Minibinder design against a U-box domain-containing protein

The target is a U-box domain-containing protein from Mesangiospermae, possibly a single domain of it.

Target sequence: MVDEALAILAILASHHEGRAAIGQADTIPVLLEVIRTGSPRNRENAAAILWSLCTSNLEQLKIAKDFGAEEALKDLSETGTDRAKRKAGSILELLQQLEVKEDAVSLSSL

Starting binder: QRRRARELYEELLRLLDRIEAGDRDREGLRREFFEILDEFFEVLAEAISSPRIAEAFRRIRRAIRRYRRRRQ

In silico complex, binder last:
Amino acid sequence: MVDEALAILAILASHHEGRAAIGQADTIPVLLEVIRTGSPRNRENAAAILWSLCTSNLEQLKIAKDFGAEEALKDLSETGTDRAKRKAGSILELLQQLEVKEDAVSLSSL
Amino acid sequence: QRRRARELYEELLRLLDRIEAGDRDREGLRREFFEILDEFFEVLAEAISSPRIAEAFRRIRRAIRRYRRRRQ
Repeated sequence: MVDEALAILAILASHHEGRAAIGQADTIPVLLEVIRTGSPRNRENAAAILWSLCTSNLEQLKIAKDFGAEEALKDLSETGTDRAKRKAGSILELLQQLEVKEDAVSLSSL
Repeated sequence: QRRRARELYEELLRLLDRIEAGDRDREGLRREFFEILDEFFEVLAEAISSPRIAEAFRRIRRAIRRYRRRRQ
């Protein structure tokens, strides 16, 4: 059942309206929990959903960072399926870029 | 349970296709989509034996309900 639920969420996230609905839902902490502890297939689907949310919305990427996405995705990038590893790598690159931007903003506010 | 969840999943896919195709009654389709999505996650939460995962789906369902209220 969880694998079916994540599969439908991944499909929803590939559509504009579905992605908007998921992005307004508080889904990122749940997705990260699945990435940490799920089956290989569930981790892959959760990473795909997270990728969809984070590539289209900076606020979603910040939420992911706040809930420890970097550590979870580093583990996934080493232990996941090939597709999960690719998604993890893509999100980690976004997190690196966000960290650089946040450091620049913080310094400018001094 | 699982049979019902599969039926709801298939209906959700049909509704998404119609919404993306630009059906005349997009607002009616969106309302129906979210009604079915709410039932889908309710059925899943009841069928899942892991308390942690079931609670995760209940959180998603609550968040979707908040999203729907904002669109009213």

Nothing here is measured; all structures and outcomes are computed predictions.

Step 1. The substitutions are E20K, F34T and A63P. The binder's Glu20 rests against target His15, Phe34 grazes target Glu17 and Ala21, and Ala63 meets target Ala25. Under these substitutions, predicted affinity moves downward. No reliable complex emerges. Proline probably disrupts helix 3, but its effect cannot be separated from the others.

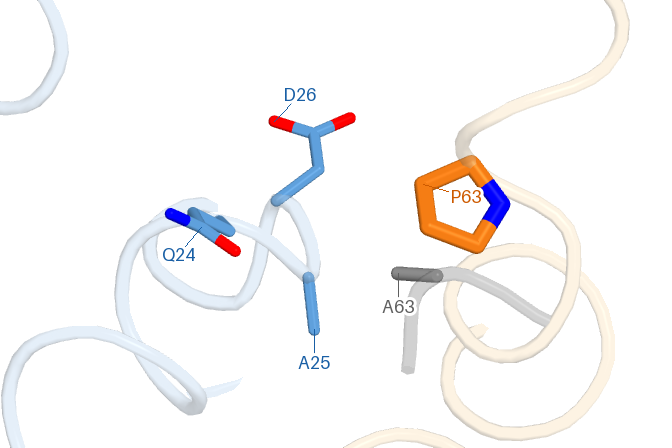
Close-up of A63P with target Gln24, Ala25 and Asp26, showing the old side chain in gray, the new one in orange and target residues in blue. Throughout, dashed lines are the polar contacts of just the one model drawn; some don't hold up in repeat predictions, and the text doesn't count them.

Step 2. F40I changes a helix 2 residue lying against target Ala5 and Ile8. The predicted binding verdict is worsened. The binder's placement becomes uncertain. Isoleucine is also hydrophobic, so this patch probably needs the ring's reach and broad face.

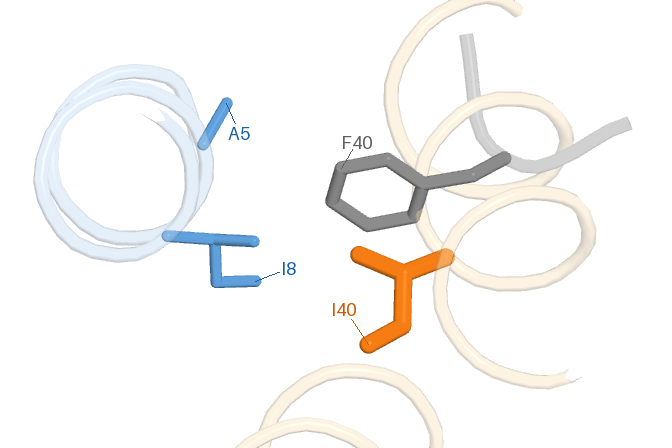
Close-up of F40I with target Ala5 and Ile8.

Step 3. R71N replaces a helix 3 arginine that forms a salt bridge with target Glu17. In this variant, the binder's modelled hold is about unchanged. Asn71 makes no lasting contact, and binder Leu12 leaves target Ile8. The terminal bridge seems dispensable, perhaps because it is exposed to water. The starting binder remains the running best.

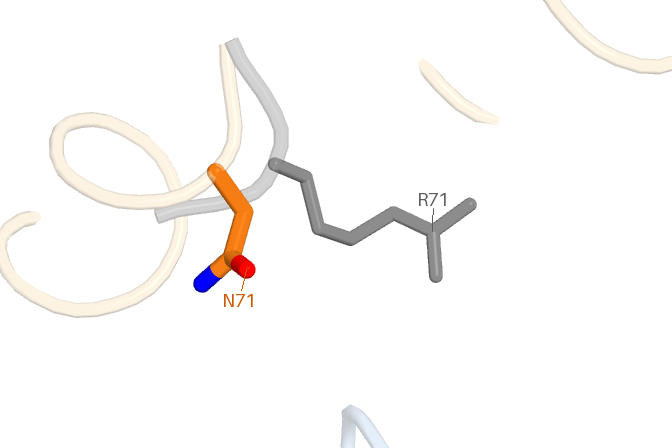
Close-up of R71N, with the old binder laid onto the new pose and no target residue near enough to draw.

Step 4. Y9R, F41L and A56R come together. The binder's Tyr9, Phe41 and Ala56 touch target Ile8, Leu9 and Val30, respectively. What this variant does to predicted binding is reduce it. The model finds no dependable pose. New charges beside nonpolar surfaces and the smaller side chain at 41 could each contribute.

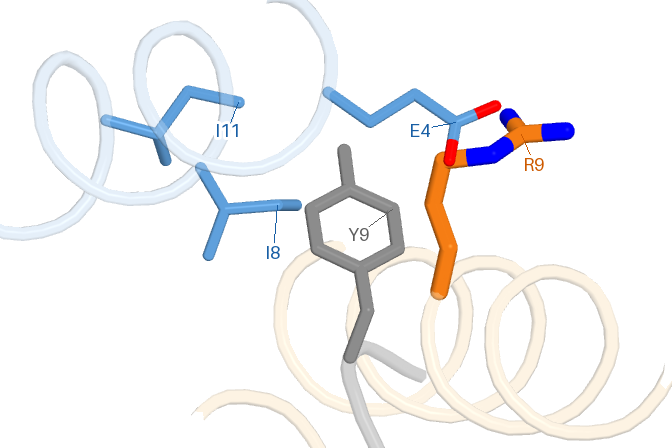
Close-up of Y9R with target Glu4, Ile8 and Ile11.

Step 5. R52Q alters a helix 3 residue that leans on target Glu33 and pairs with its charge. The substitution has essentially no computed effect and is not kept. Gln52 only brushes target Val30. Binder Arg59 gains a hydrogen bond to the target's Ala25 backbone, while binder Arg30 loses its bridge to target Glu17. Such shifts may offset one another.

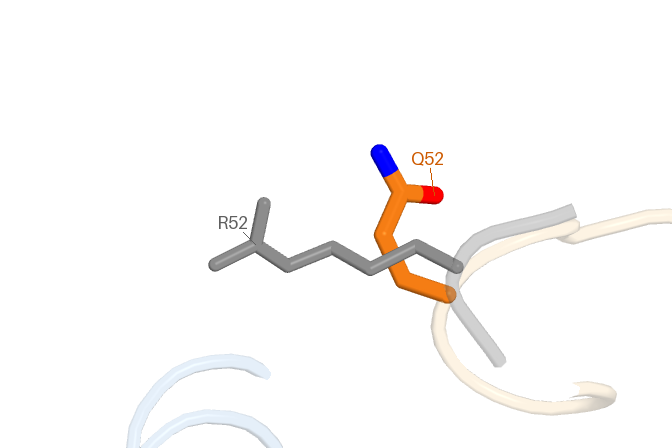
Close-up of R52Q, with the old binder laid onto the new pose and no target residue near enough to draw.

Step 6. The substitutions are Y9I, F33Y and R70Y. The binder's Tyr9 contacts target Ile8, Phe33 contacts target Leu12, and Arg70 skims target Gln24. Due to this set, the predicted interaction is undermined. The complex is too uncertain to read. Losing the ring at position 9 is a possible cause, though not an isolated one.

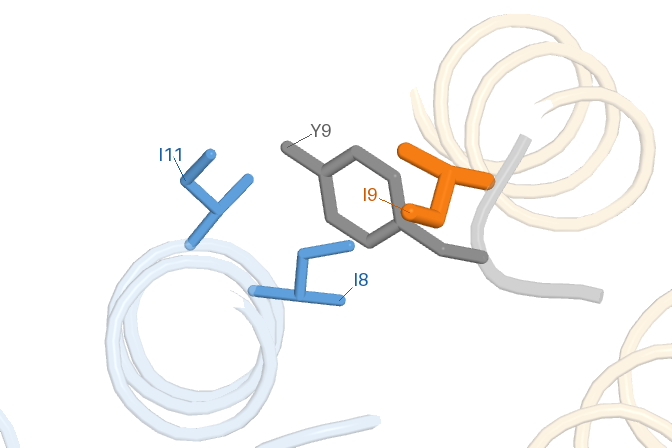
Close-up of Y9I with target Ile8 and Ile11.

Step 7. Y9L, F41L and R52A replace the binder residues facing target Ile8, Leu9 and Glu33, respectively. Under them, predicted affinity falls. Again the binder has no well-defined placement. Since Arg52 proved replaceable by glutamine, suspicion falls more on the lost aromatic rings.

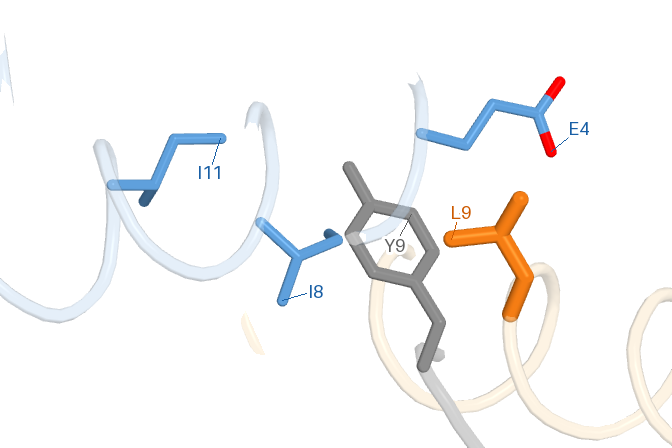
Close-up of Y9L with target Glu4, Ile8 and Ile11.

Step 8. L44V shortens a helix 2 side chain resting on target Met1 and Ala5. The predicted binding verdict is greatly improved, and this becomes the running best. Val44 keeps those partners, while binder Phe40, Phe41 and Ala47 gain target Glu4, Leu12 and Met1, respectively. Some peripheral contacts lapse, including binder Glu20 with target His15. The smaller side chain may let helix 2 settle more snugly against the target.

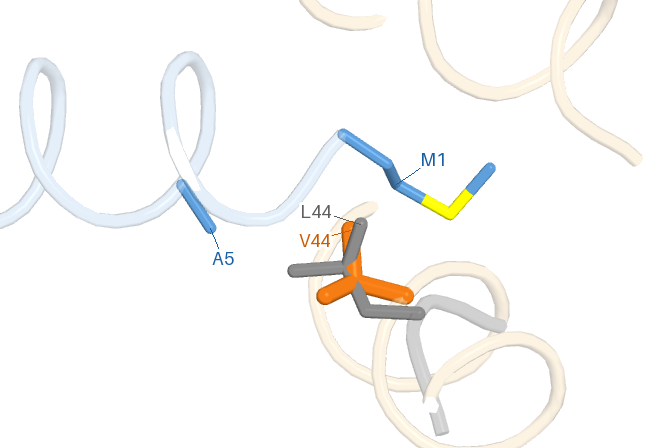
Close-up of L44V with target Met1 and Ala5.

Step 9. I60L changes a helix 3 residue nestled against target Leu9, Ala25 and Thr27. In this variant, the modelled hold is weaker. Leu60 retains only target Leu9, which binder Phe57 no longer touches, and binder Arg59 loses its hydrogen bond to the target's Ala25 backbone. Despite gains elsewhere, isoleucine's branch near the backbone apparently fits this site better.

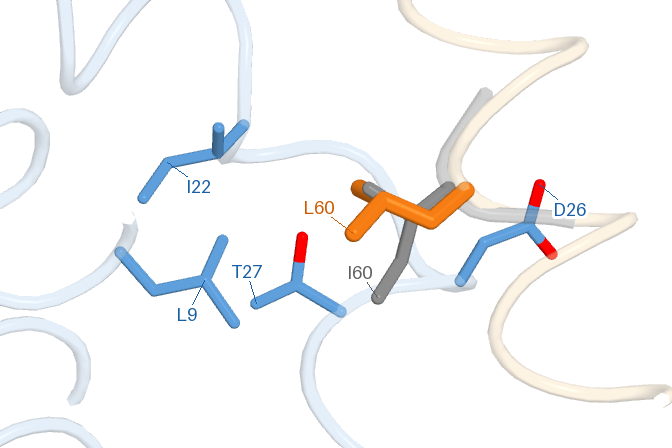
Close-up of I60L, with the old binder laid onto the new pose and target Leu9, Ile22, Asp26 and Thr27 drawn.

Step 10. A47M enlarges a helix 2 residue touching target Met1. Relative to the running best, it reduces predicted binding. Met47 keeps that contact and binder Phe40 acquires it, but binder Arg2 and Val44 lose it, and Phe40 leaves target Ile8. The long side chain probably crowds its neighbours out of position.

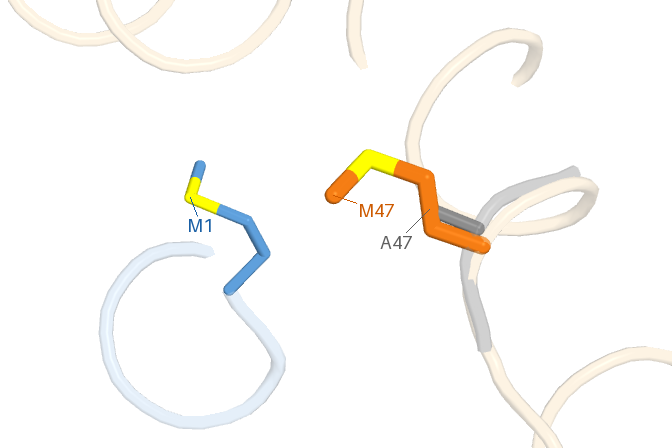
Close-up of A47M with target Met1.

Step 11. Y67V replaces a helix 3 ring lying over target Glu17, Ala20 and Ala21. The substitution is predicted to be favorable and joins the running best. Val67 touches target Glu17 and Ala21, with no new partners, so contacts alone do not explain the gain. A compact side chain may sit more easily on this alanine-rich surface.

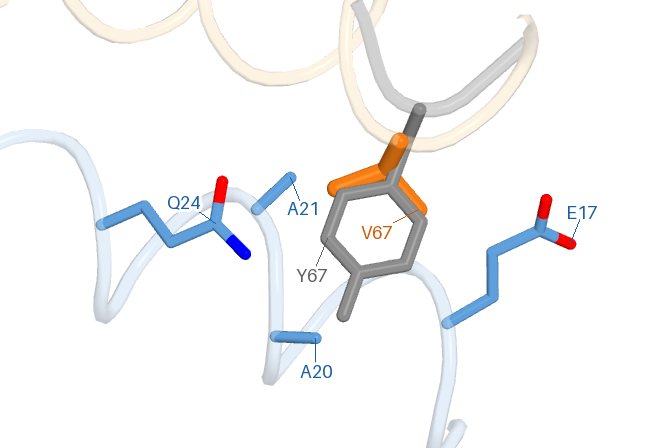
Close-up of Y67V with target Glu17, Ala20, Ala21 and Gln24.

Step 12. L12Y, A47V and F57W each add bulk. The binder's Leu12 contacts target Ile8, Ala47 contacts target Met1, and Phe57 contacts target Ala5 and Leu9. Due to these substitutions, the predicted interaction is severely undermined. No trustworthy pose remains. Overfilling of the interface is plausible, though no single substitution can be blamed.

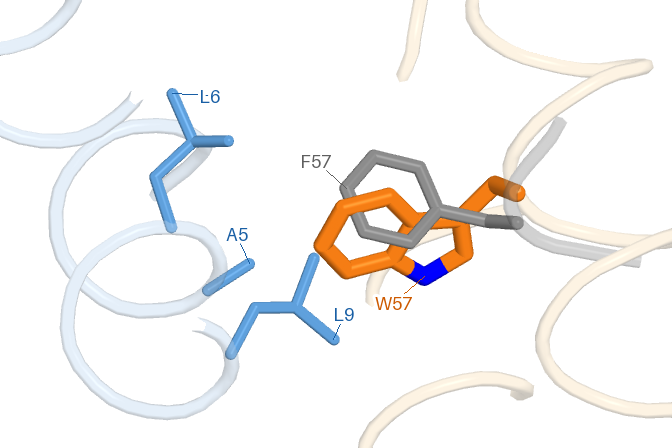
Close-up of F57W with target Ala5, Leu6 and Leu9.

Step 13. The substitutions are L16H, I53F and A56L. The binder's Leu16 meets target Ile11, while Ile53 grazes target Val30 and Ala56 sits against it. Under this set, predicted affinity moves upward, and all three enter the running best. His16 keeps target Ile11, Phe53 spans target Val2, Val30 and Val34, and Leu56 covers target Thr27 and Val30. Binder Tyr9 and Arg66 gain hydrogen bonds to target Arg41 and Gln24, respectively, although some helix 2 packing is lost. Fuller coverage of the valine patch is a likely reason, but credit belongs to the set.

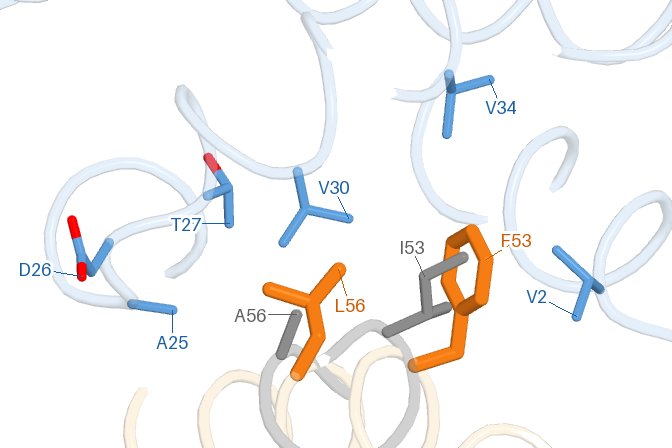
Close-up of A56L and I53F with target Val2, Thr27, Val30 and Val34 among the residues drawn.

Step 14. R30Q removes the charge from a helix 2 residue bridged to target Glu17. The predicted binding verdict is steady, and the running best stands. Gln30 has no persistent partner on the target. Binder Arg71 also pairs with that glutamate, which may make this bridge redundant.

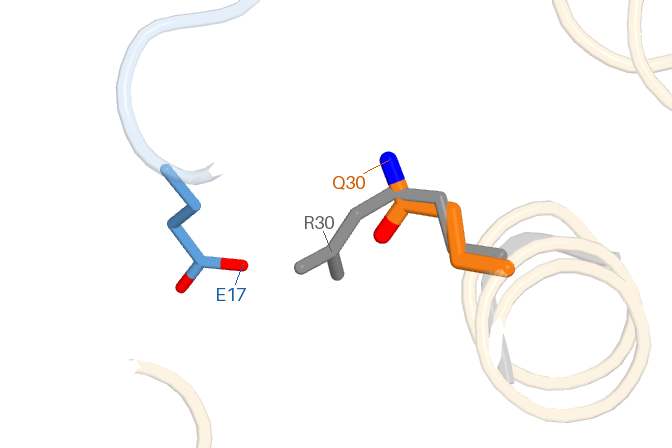
Close-up of R30Q with target Glu17.

Step 15. F33Y adds a hydroxyl to a helix 2 ring that now only skims target Ile11 and Leu12. The binder's modelled hold is about unchanged, and Phe33 stays. Tyr33 brushes the same residues plus target Ile8, so there seems to be room for the hydroxyl. This suggests, on a different background, that F33Y was not the main problem in step 6.

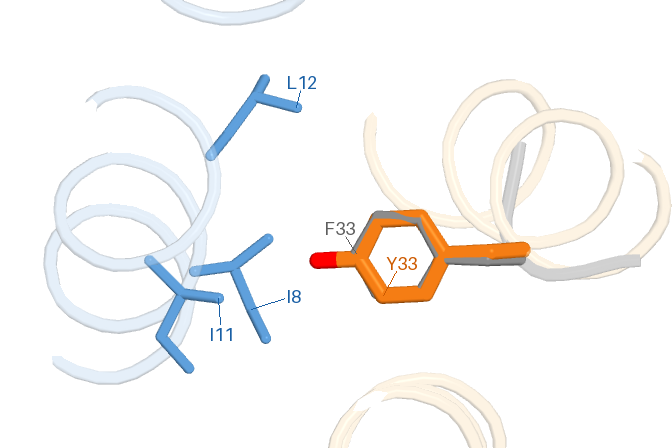
Close-up of F33Y with target Ile8, Ile11 and Leu12.

Step 16. F41E, R52E and L56R come together. The binder's Phe41 contacts target Leu9, Arg52 touches target Val30 and bridges to Glu33, and Leu56 covers target Thr27 and Val30. The variant sharply reduces predicted binding. Glu41 makes no stable contact, and Glu52 merely grazes target Val30. Arg56 keeps the leucine's partners and adds a salt bridge and backbone hydrogen bond to target Asp26, but binder Arg59 loses its hydrogen bonds to the target backbone. Placing acids beside the target's nonpolar Leu9 and acidic Glu33 probably outweighs the new bonds.

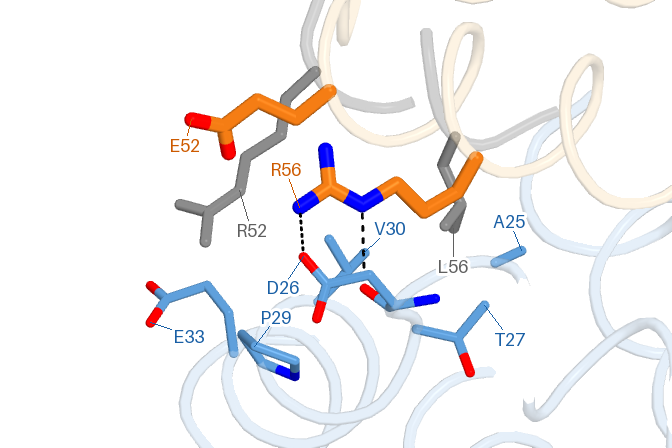
Close-up of L56R and R52E with target Asp26, Thr27, Val30 and Glu33 among the residues drawn.

Step 17. L56Q puts a polar side chain in place of the helix 3 leucine over target Thr27 and Val30. It has essentially no computed effect and is not kept. Gln56 preserves that packing and hydrogen-bonds to target Thr27 and the Ala25 backbone. Meanwhile, binder Arg59 loses its bond to the target's Asp26 backbone, and binder Ile60 leaves target Thr27. The gains and losses appear to cancel.

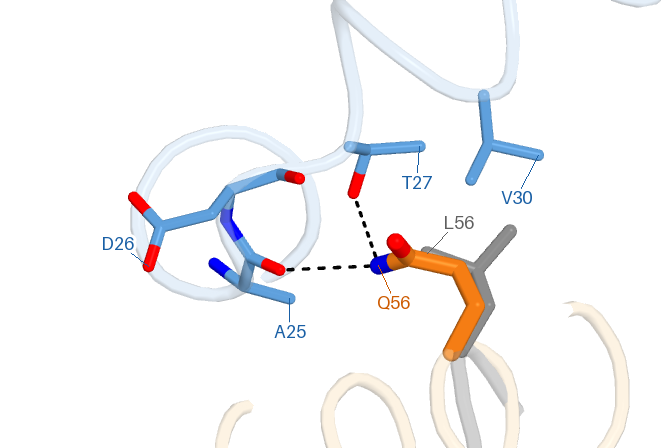
Close-up of L56Q with target Ala25, Asp26, Thr27 and Val30.

The overall best is the step 13 design, carrying L16H, L44V, I53F, A56L and Y67V. It is predicted to bind far better than the start, with a confidently modelled interface.

Final binder: QRRRARELYEELLRLHDRIEAGDRDREGLRREFFEILDEFFEVVAEAISSPRFAELFRRIRRAIRRVRRRRQ

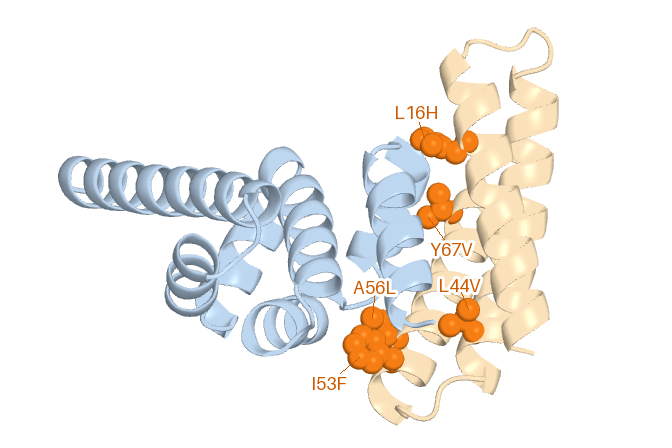
The whole final complex, with the target in pale blue, the binder in pale orange and side chains that differ from the start as orange spheres.

The predictions favor a closely fitted hydrophobic face over target Met1, Ala5, Ile8, Leu9 and Leu12. On the binder, they favor phenylalanine at 40, isoleucine at 60, valine at 44 and 67, and alanine at 47. Combined substitutions give weaker support for keeping Tyr9, Phe41 and Phe57, and for Phe53 over the target's valine patch. Binder position 56 accepts leucine or glutamine against target Thr27 and Val30.

The salt bridges from binder Arg30, Arg52 and Arg71 each appear individually expendable. The predictions disfavor extra bulk at 47 and even conservative swaps to isoleucine at 40 or leucine at 60. More tentatively, they argue against proline within helix 3 and acidic side chains facing target Leu9 or Glu33.